User: My target is the Fur-regulated basic protein FbpA from Bacillaceae, possibly just one domain of it. Where does my 79-residue minibinder sit on it?

Target sequence: MNLQATKLSLAVEQRKDYLKNELLRYGYFKTPDNRQLYELTLSELEQIHINVKAQFGKEMSKDESA

Starting binder: SPSVPEIISEAGIKYLEIYLKVEAGGISVEEAEKMLDDVYKDLIKKLKEEDEDEEDIKIITSLYDDLRKDLKKEFKKLQ

Predicted complex (target, then binder):
């Protein structure tokens, strides 16, 4: 079944693009199993984005040397 | 009323916010699980109100249902 451009599918792609750009800004370029971000589903991108934002928050709250 | 892109973005942002609150110790896991359930139900309601195709709604909500379940598993690791 071909995925056609619908209002919903365009919204999904817009969200995916936002998440991919966010991940690139945090230095996340591909998955540990060597998949590119464009290969990922919305669900995978959302989960990764949550994990990266959480990890980045921890890094920012620590002392510079610790 | 919010557009479909805004509806989807809102769900993702709320999931993130809930996860961060649990990680910071700002809410209990039990409260966070209820909040995730509410976000998920609200996503479905809003997409149906936008008169979207039911098959497409099912596909999208399935993705956030899977994410909701995965986040609940992650909460147990944070305890």

Expert: The site is mostly helical, with one patch around the target's Leu8, Ala11 and Arg15 and another running from Leu42 to Lys58. The binder covers both with helices 1 and 3. All structures and binding effects here are computed, not measured. Each mutant is compared with the parent sequence, meaning the best design up to that point.

User: What does Glu52 to Asp do in the binder?

Expert: Predicted binding is about the same, so the parent sequence stays. Glu52, in a loop, forms a salt bridge with the target's Lys7. The shorter Asp makes no lasting contact, while binder Asp56 gains a hydrogen bond to target Thr6. Either that compensates or the bridge matters little.

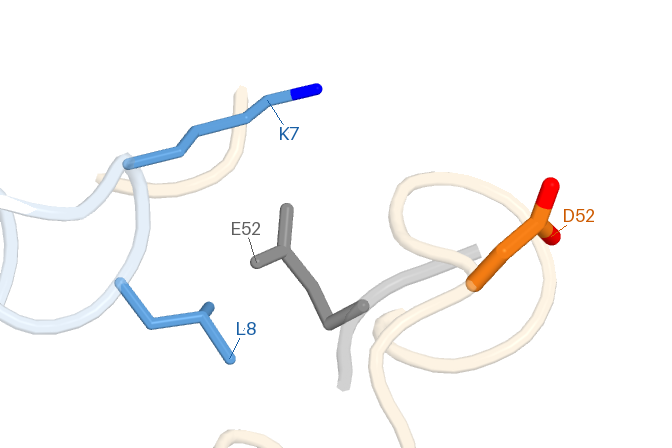
Glu52 to Asp, with the old side chain gray, the new one orange, and target Lys7 and Leu8 blue. Throughout, dashed lines are the polar contacts of just the one model drawn; the text goes by what most predictions agree on, which may be fewer bonds.

User: What about Leu16 to Gln with Glu23 to Arg?

Expert: This mutant is a poorer predicted binder. On helix 1, Leu16 rests against the target's Ile50 and Lys53, and Glu23 pairs with its Lys58. The mutant cannot be placed reliably. Making a hydrophobic contact polar could hurt, as could facing lysine with a positive charge, but the effects are not separated.

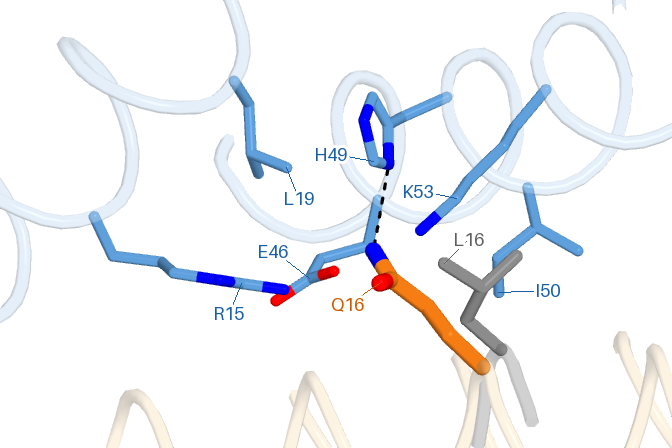
Leu16 to Gln near target Glu46, His49, Ile50 and Lys53.

User: And Leu67 to Phe?

Expert: It gives a predicted loss. Leu67, on helix 3, lies against the target's Glu46 and Gln47. With Phe there is no dependable bound arrangement, perhaps because the rigid ring is too bulky for that space.

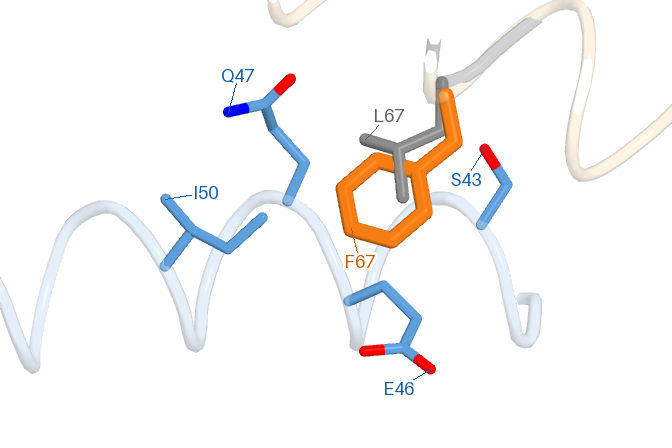
Leu67 to Phe, overlaid on the parent pose, near target Ser43, Glu46, Gln47 and Ile50.

User: How does Asp56 to Thr fare?

Expert: The result is a poorer predicted binder. Asp56, on helix 3, touches the target's Leu8, and the mutant's placement is uncertain. Threonine branches close to the backbone and drops the charge, either of which might unsettle this part of the helix.

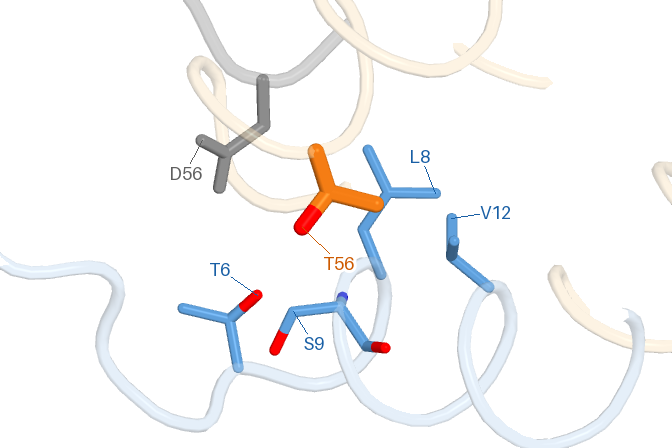
Asp56 to Thr, overlaid on the parent pose, near target Thr6, Leu8, Ser9 and Val12.

User: And Asp56 to Val?

Expert: That is also a predicted loss. A hydrophobic side chain might seem suited to target Leu8, yet no reliable complex emerges. Valine is uncharged and branched like threonine, so the same explanation could cover both.

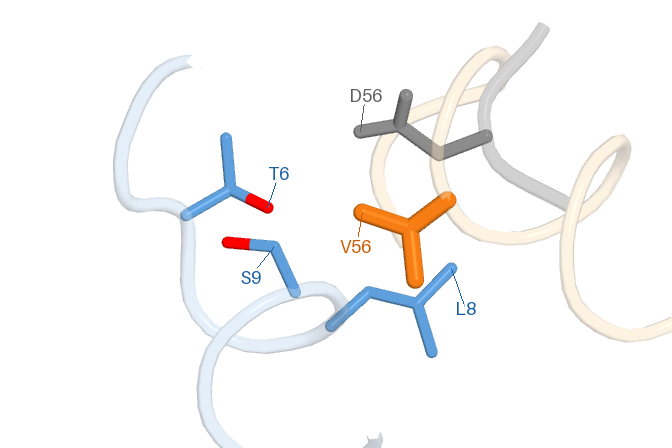
Asp56 to Val, overlaid on the parent pose, near target Thr6, Leu8 and Ser9.

User: What happens with Tyr64 to Glu plus Leu67 to Phe?

Expert: Together they make a poorer predicted binder. Tyr64, on helix 3, packs against the target's Leu42 and Glu46 and hydrogen bonds to the latter. The new contacts are unclear. Glu could repel Glu46, but Phe67 is already unfavorable alone, so Glu64's share is unknown.

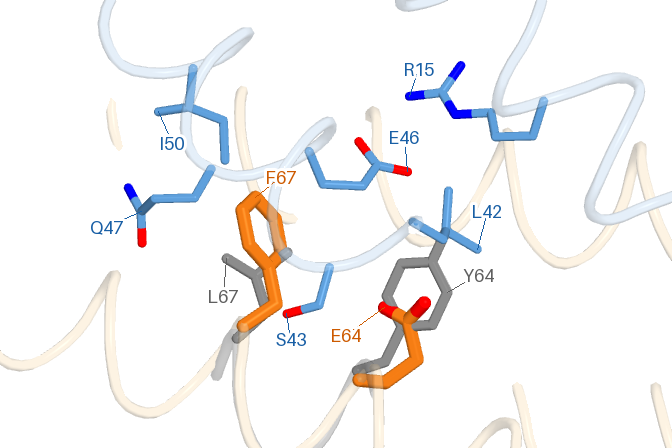
Tyr64 to Glu and Leu67 to Phe, overlaid on the parent pose, near target Leu42, Glu46 and Gln47.

User: And Leu16 to Met with Leu67 to Phe?

Expert: The pair brings a predicted loss. Methionine keeps hydrophobic character opposite target Ile50, but the binder again has no trustworthy position. Met16 evidently does not rescue Phe67, though its own effect remains open.

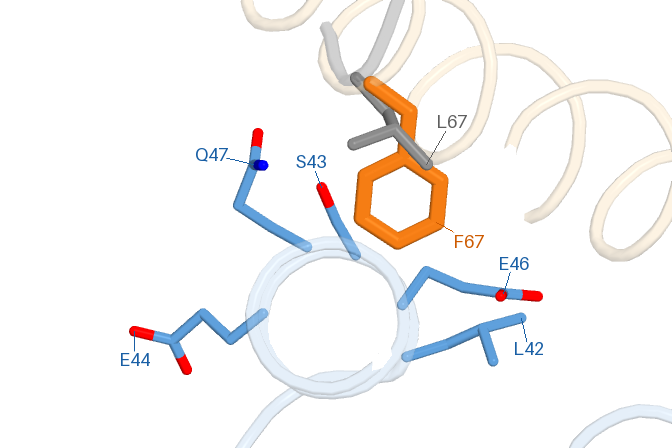
Leu67 to Phe, overlaid on the parent pose, near target Ser43, Glu46 and Gln47.

User: What about Leu67 to Ala?

Expert: This too is a poorer predicted binder. Its docking is unresolved, but a methyl group probably cannot replace leucine's packing against target Glu46 and Gln47. Alongside Phe, this suggests that the position needs a particular size and shape.

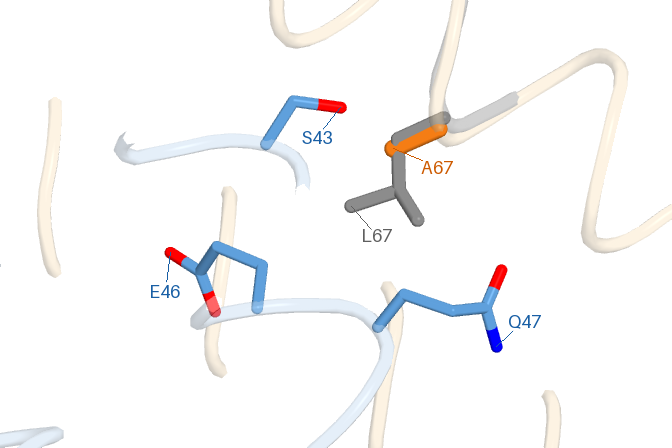
Leu67 to Ala, overlaid on the parent pose, near target Ser43, Glu46 and Gln47.

User: What does Tyr64 to Lys do?

Expert: It produces a predicted loss, leaving the starting design as the parent sequence. Lysine could in principle pair with target Glu46, but no convincing pose appears. A flexible charged chain may be a poor replacement for a ring that both covers target Leu42 and positions a hydroxyl.

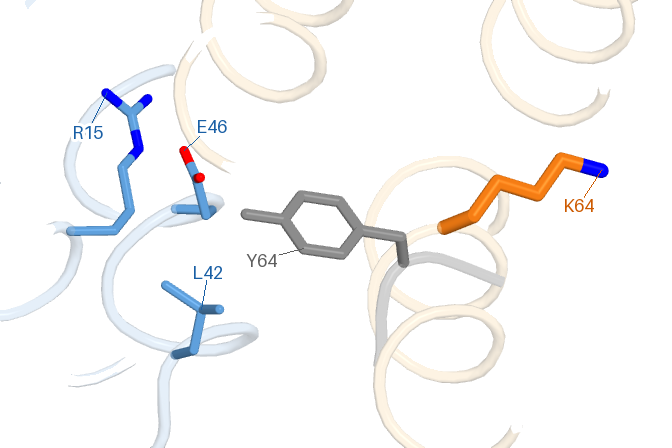
Tyr64 to Lys, overlaid on the parent pose, near target Arg15, Leu42 and Glu46.

User: And Glu74 to Gln?

Expert: This is a far better predicted binder and becomes the parent sequence. Glu74, on helix 3, only grazes the target's Gln47, whereas Gln hydrogen bonds to it. Binder Ile8 also picks up contact with target Leu8. An amide can donate as well as accept hydrogen bonds, which may help, as may simply removing the negative charge.

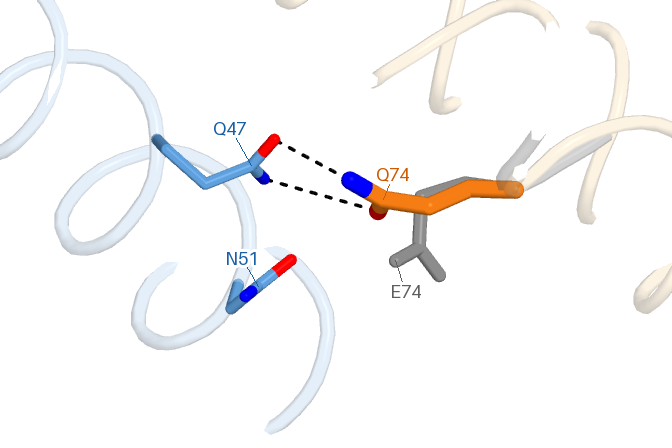
Glu74 to Gln beside target Gln47 and Asn51.

User: How about Leu63 to Glu?

Expert: It brings a large predicted gain and is carried forward with Gln74. On helix 3, Leu63 lies against target Leu42 and Ser43, bonding to Ser43 through its own backbone. Glu keeps the packing and uses its side chain to hydrogen bond to the backbone of Ser43. The carboxylate plausibly satisfies an exposed backbone NH, which leucine cannot do. Binder Ile8 loses its contact with target Leu8.

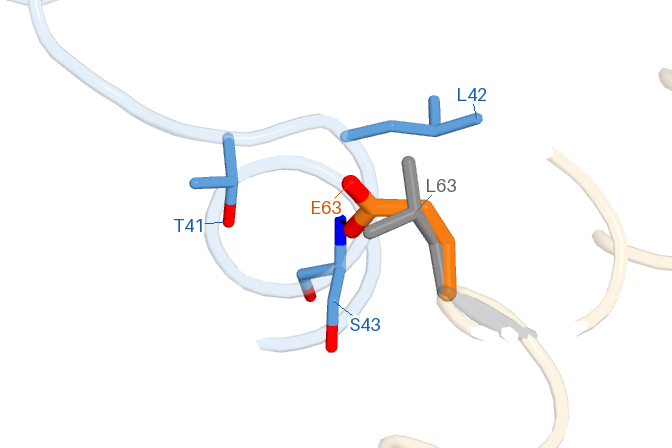
Leu63 to Glu beside target Thr41, Leu42 and Ser43.

User: What about Glu63 to Leu with Tyr64 to His?

Expert: That mutant is a far poorer predicted binder. It gives up the carboxylate bonded to target Ser43 and the tyrosine bonded to target Glu46, and cannot be positioned with confidence. Undoing the previous gain probably explains some of this. Since Leu63 allows a defined pose alongside Tyr64, the smaller His likely contributes too.

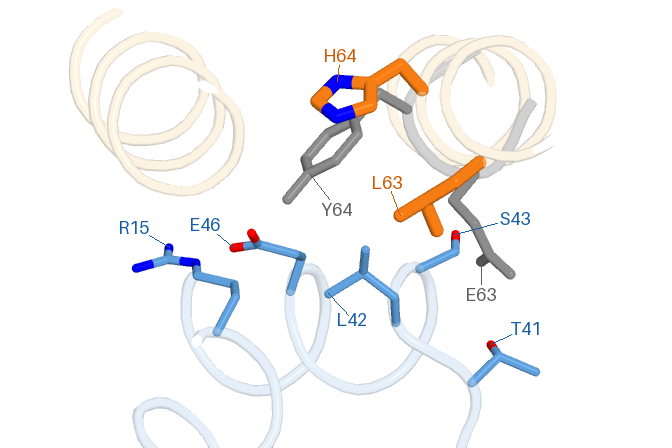
Glu63 to Leu and Tyr64 to His, overlaid on the parent pose, near target Leu42, Ser43 and Glu46.

User: And Glu63 to Phe?

Expert: A predicted loss follows. Like leucine, Phe touches target Leu42 and Ser43 and bonds through its own backbone, but the side-chain bond to the target's backbone is gone. This supports the idea that a polar tip matters more here than hydrophobic bulk.

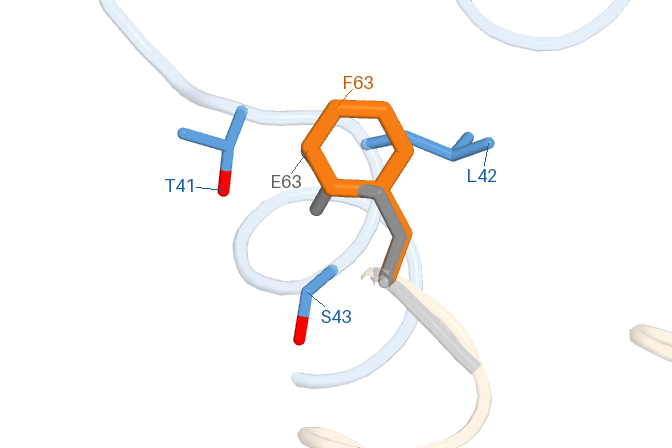
Glu63 to Phe beside target Thr41, Leu42 and Ser43.

User: What comes of Val4 to Leu with Asp70 to Asn?

Expert: The mutant is a better predicted binder, and both substitutions join the parent sequence. On helix 1, Leu4 keeps valine's contacts with target Lys7 and Leu8 but not Ala11. Position 70, on helix 3, only brushes target Gln47 before and after. Elsewhere, binder Leu67 reaches target Ile50, binder Gln74 bonds to target Asn51, and binder Glu52 loses its salt bridge. The fit may shift subtly, but neither substitution can be credited alone.

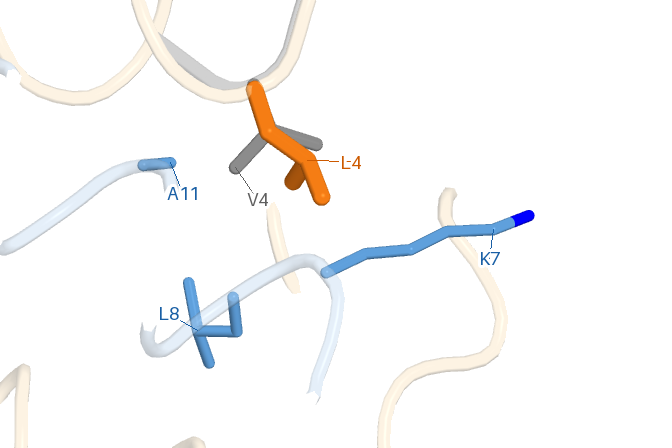
Val4 to Leu beside target Lys7, Leu8 and Ala11.

User: What does Glu52 to Asp do in this background?

Expert: Predicted binding is essentially unchanged, so Glu stays. It now rests against target Leu8, a contact Asp does not maintain. Binder Asp56 instead meets target Thr6 and Leu8, possibly making up the difference.

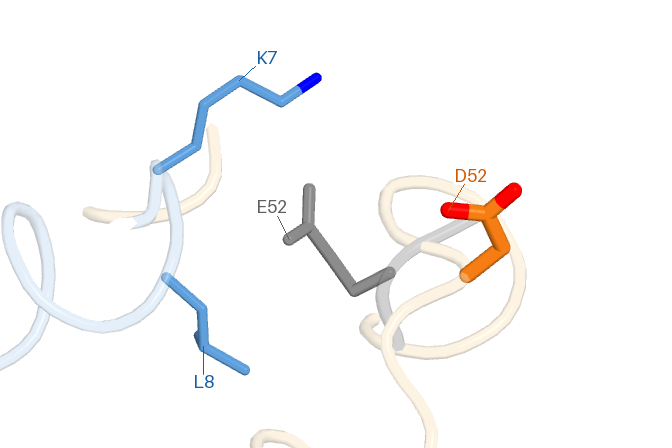
Glu52 to Asp beside target Lys7 and Leu8.

User: And Ser9 to Glu?

Expert: There is no clear predicted gain or loss, and it is not kept. Ser9, on helix 1, contacts target Arg15. Glu scarcely reaches that arginine and forms no salt bridge despite the opposite charge. Binder Gln74 also loses its bond to target Asn51.

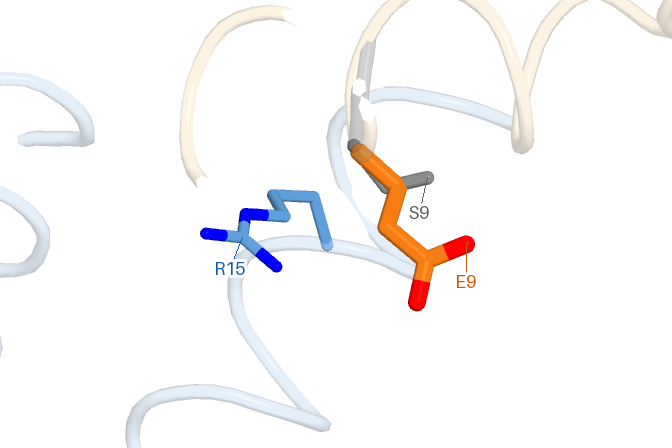
Ser9 to Glu beside target Arg15.

User: How does Leu67 to Tyr fare?

Expert: It causes a large predicted loss. Tyr keeps leucine's contacts with target Glu46, Gln47 and Ile50 and adds Ser43. However, binder Tyr64 stops packing against target Glu46, binder Ser9 leaves target Arg15, and binder Glu63 trades its backbone's bond to Ser43 for a side-chain one. The ring seems to gain contact by disturbing the surrounding fit.

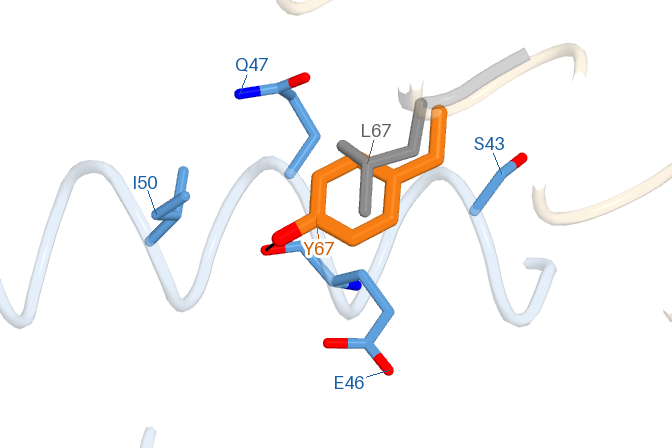
Leu67 to Tyr beside target Ser43, Glu46, Gln47 and Ile50.

User: What about Glu52 to Lys with Gln74 to Ser?

Expert: The prediction is about level, so the parent sequence stands. Lys52 loses steady contact with target Leu8, and Ser74 loses the bonds to target Gln47 and Asn51. The contacts do not explain this tolerance. Perhaps the earlier gain at position 74 owes more to removing charge than to bonding, or Lys52 offsets a loss.

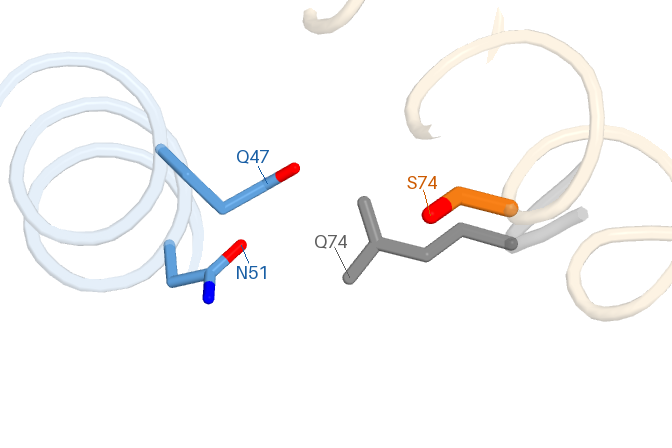
Gln74 to Ser beside target Gln47 and Asn51.

User: And Glu52 to Thr with Ile60 to Leu?

Expert: This is a comparable predicted binder, and neither substitution is kept. On helix 3, Leu60 covers target Leu8 and Val12 as Ile does, consistent with their similar size and chemistry. Thr52 only skims Leu8, which binder Asp56 now contacts, and binder Gln74 loses its bond to target Asn51.

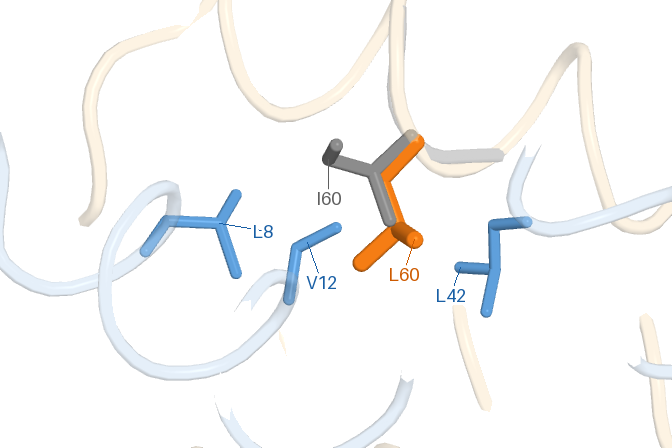
Ile60 to Leu beside target Leu8, Val12 and Leu42.

User: Which design is best overall?

Expert: It combines Val4 to Leu, Leu63 to Glu, Asp70 to Asn and Glu74 to Gln. It is a far better predicted binder than the start, with a confidently modelled interface.

Final binder: SPSLPEIISEAGIKYLEIYLKVEAGGISVEEAEKMLDDVYKDLIKKLKEEDEDEEDIKIITSEYDDLRKNLKKQFKKLQ

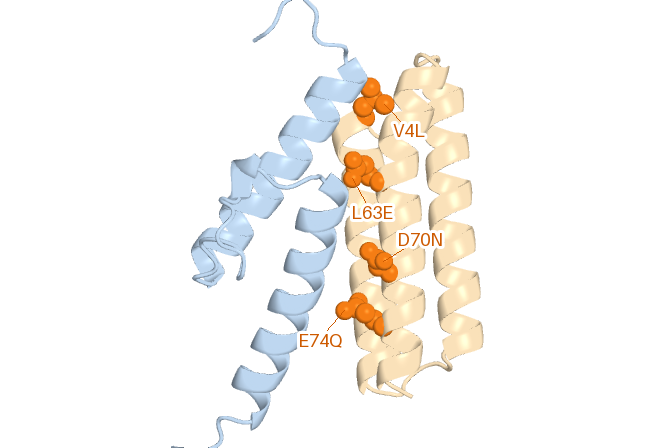
The final complex, with the target pale blue, the binder pale orange and the substituted side chains as orange spheres.

User: So what does this target want from a binder?

Expert: The predictions favor closely fitted packing with well-placed polar groups, especially on helix 3. That means Glu63 bonding to the backbone of target Ser43, Tyr64 against target Leu42 and Glu46, and a medium-sized Leu67 against target Glu46, Gln47 and Ile50. At binder position 74 they favor a neutral polar residue over Glu, though glutamine's hydrogen bonds may be dispensable.

Around these, binder Leu4, Pro5, Ile8 and Ile60 cover the target's Leu8, Ala11 and Val12. Binder Leu16, Tyr19, Leu20 and Leu71 cover its Ile50 and Ala54, and binder Glu23 pairs with its Lys58. None of these is tested alone, and Leu4 is favored only in company with Asn70. Binder position 52 appears tolerant.

In the binder, the predictions argue against aromatic rings or alanine at 67, Leu or Phe at 63, replacing Tyr64, Thr or Val at 56, and Gln16 combined with Arg23.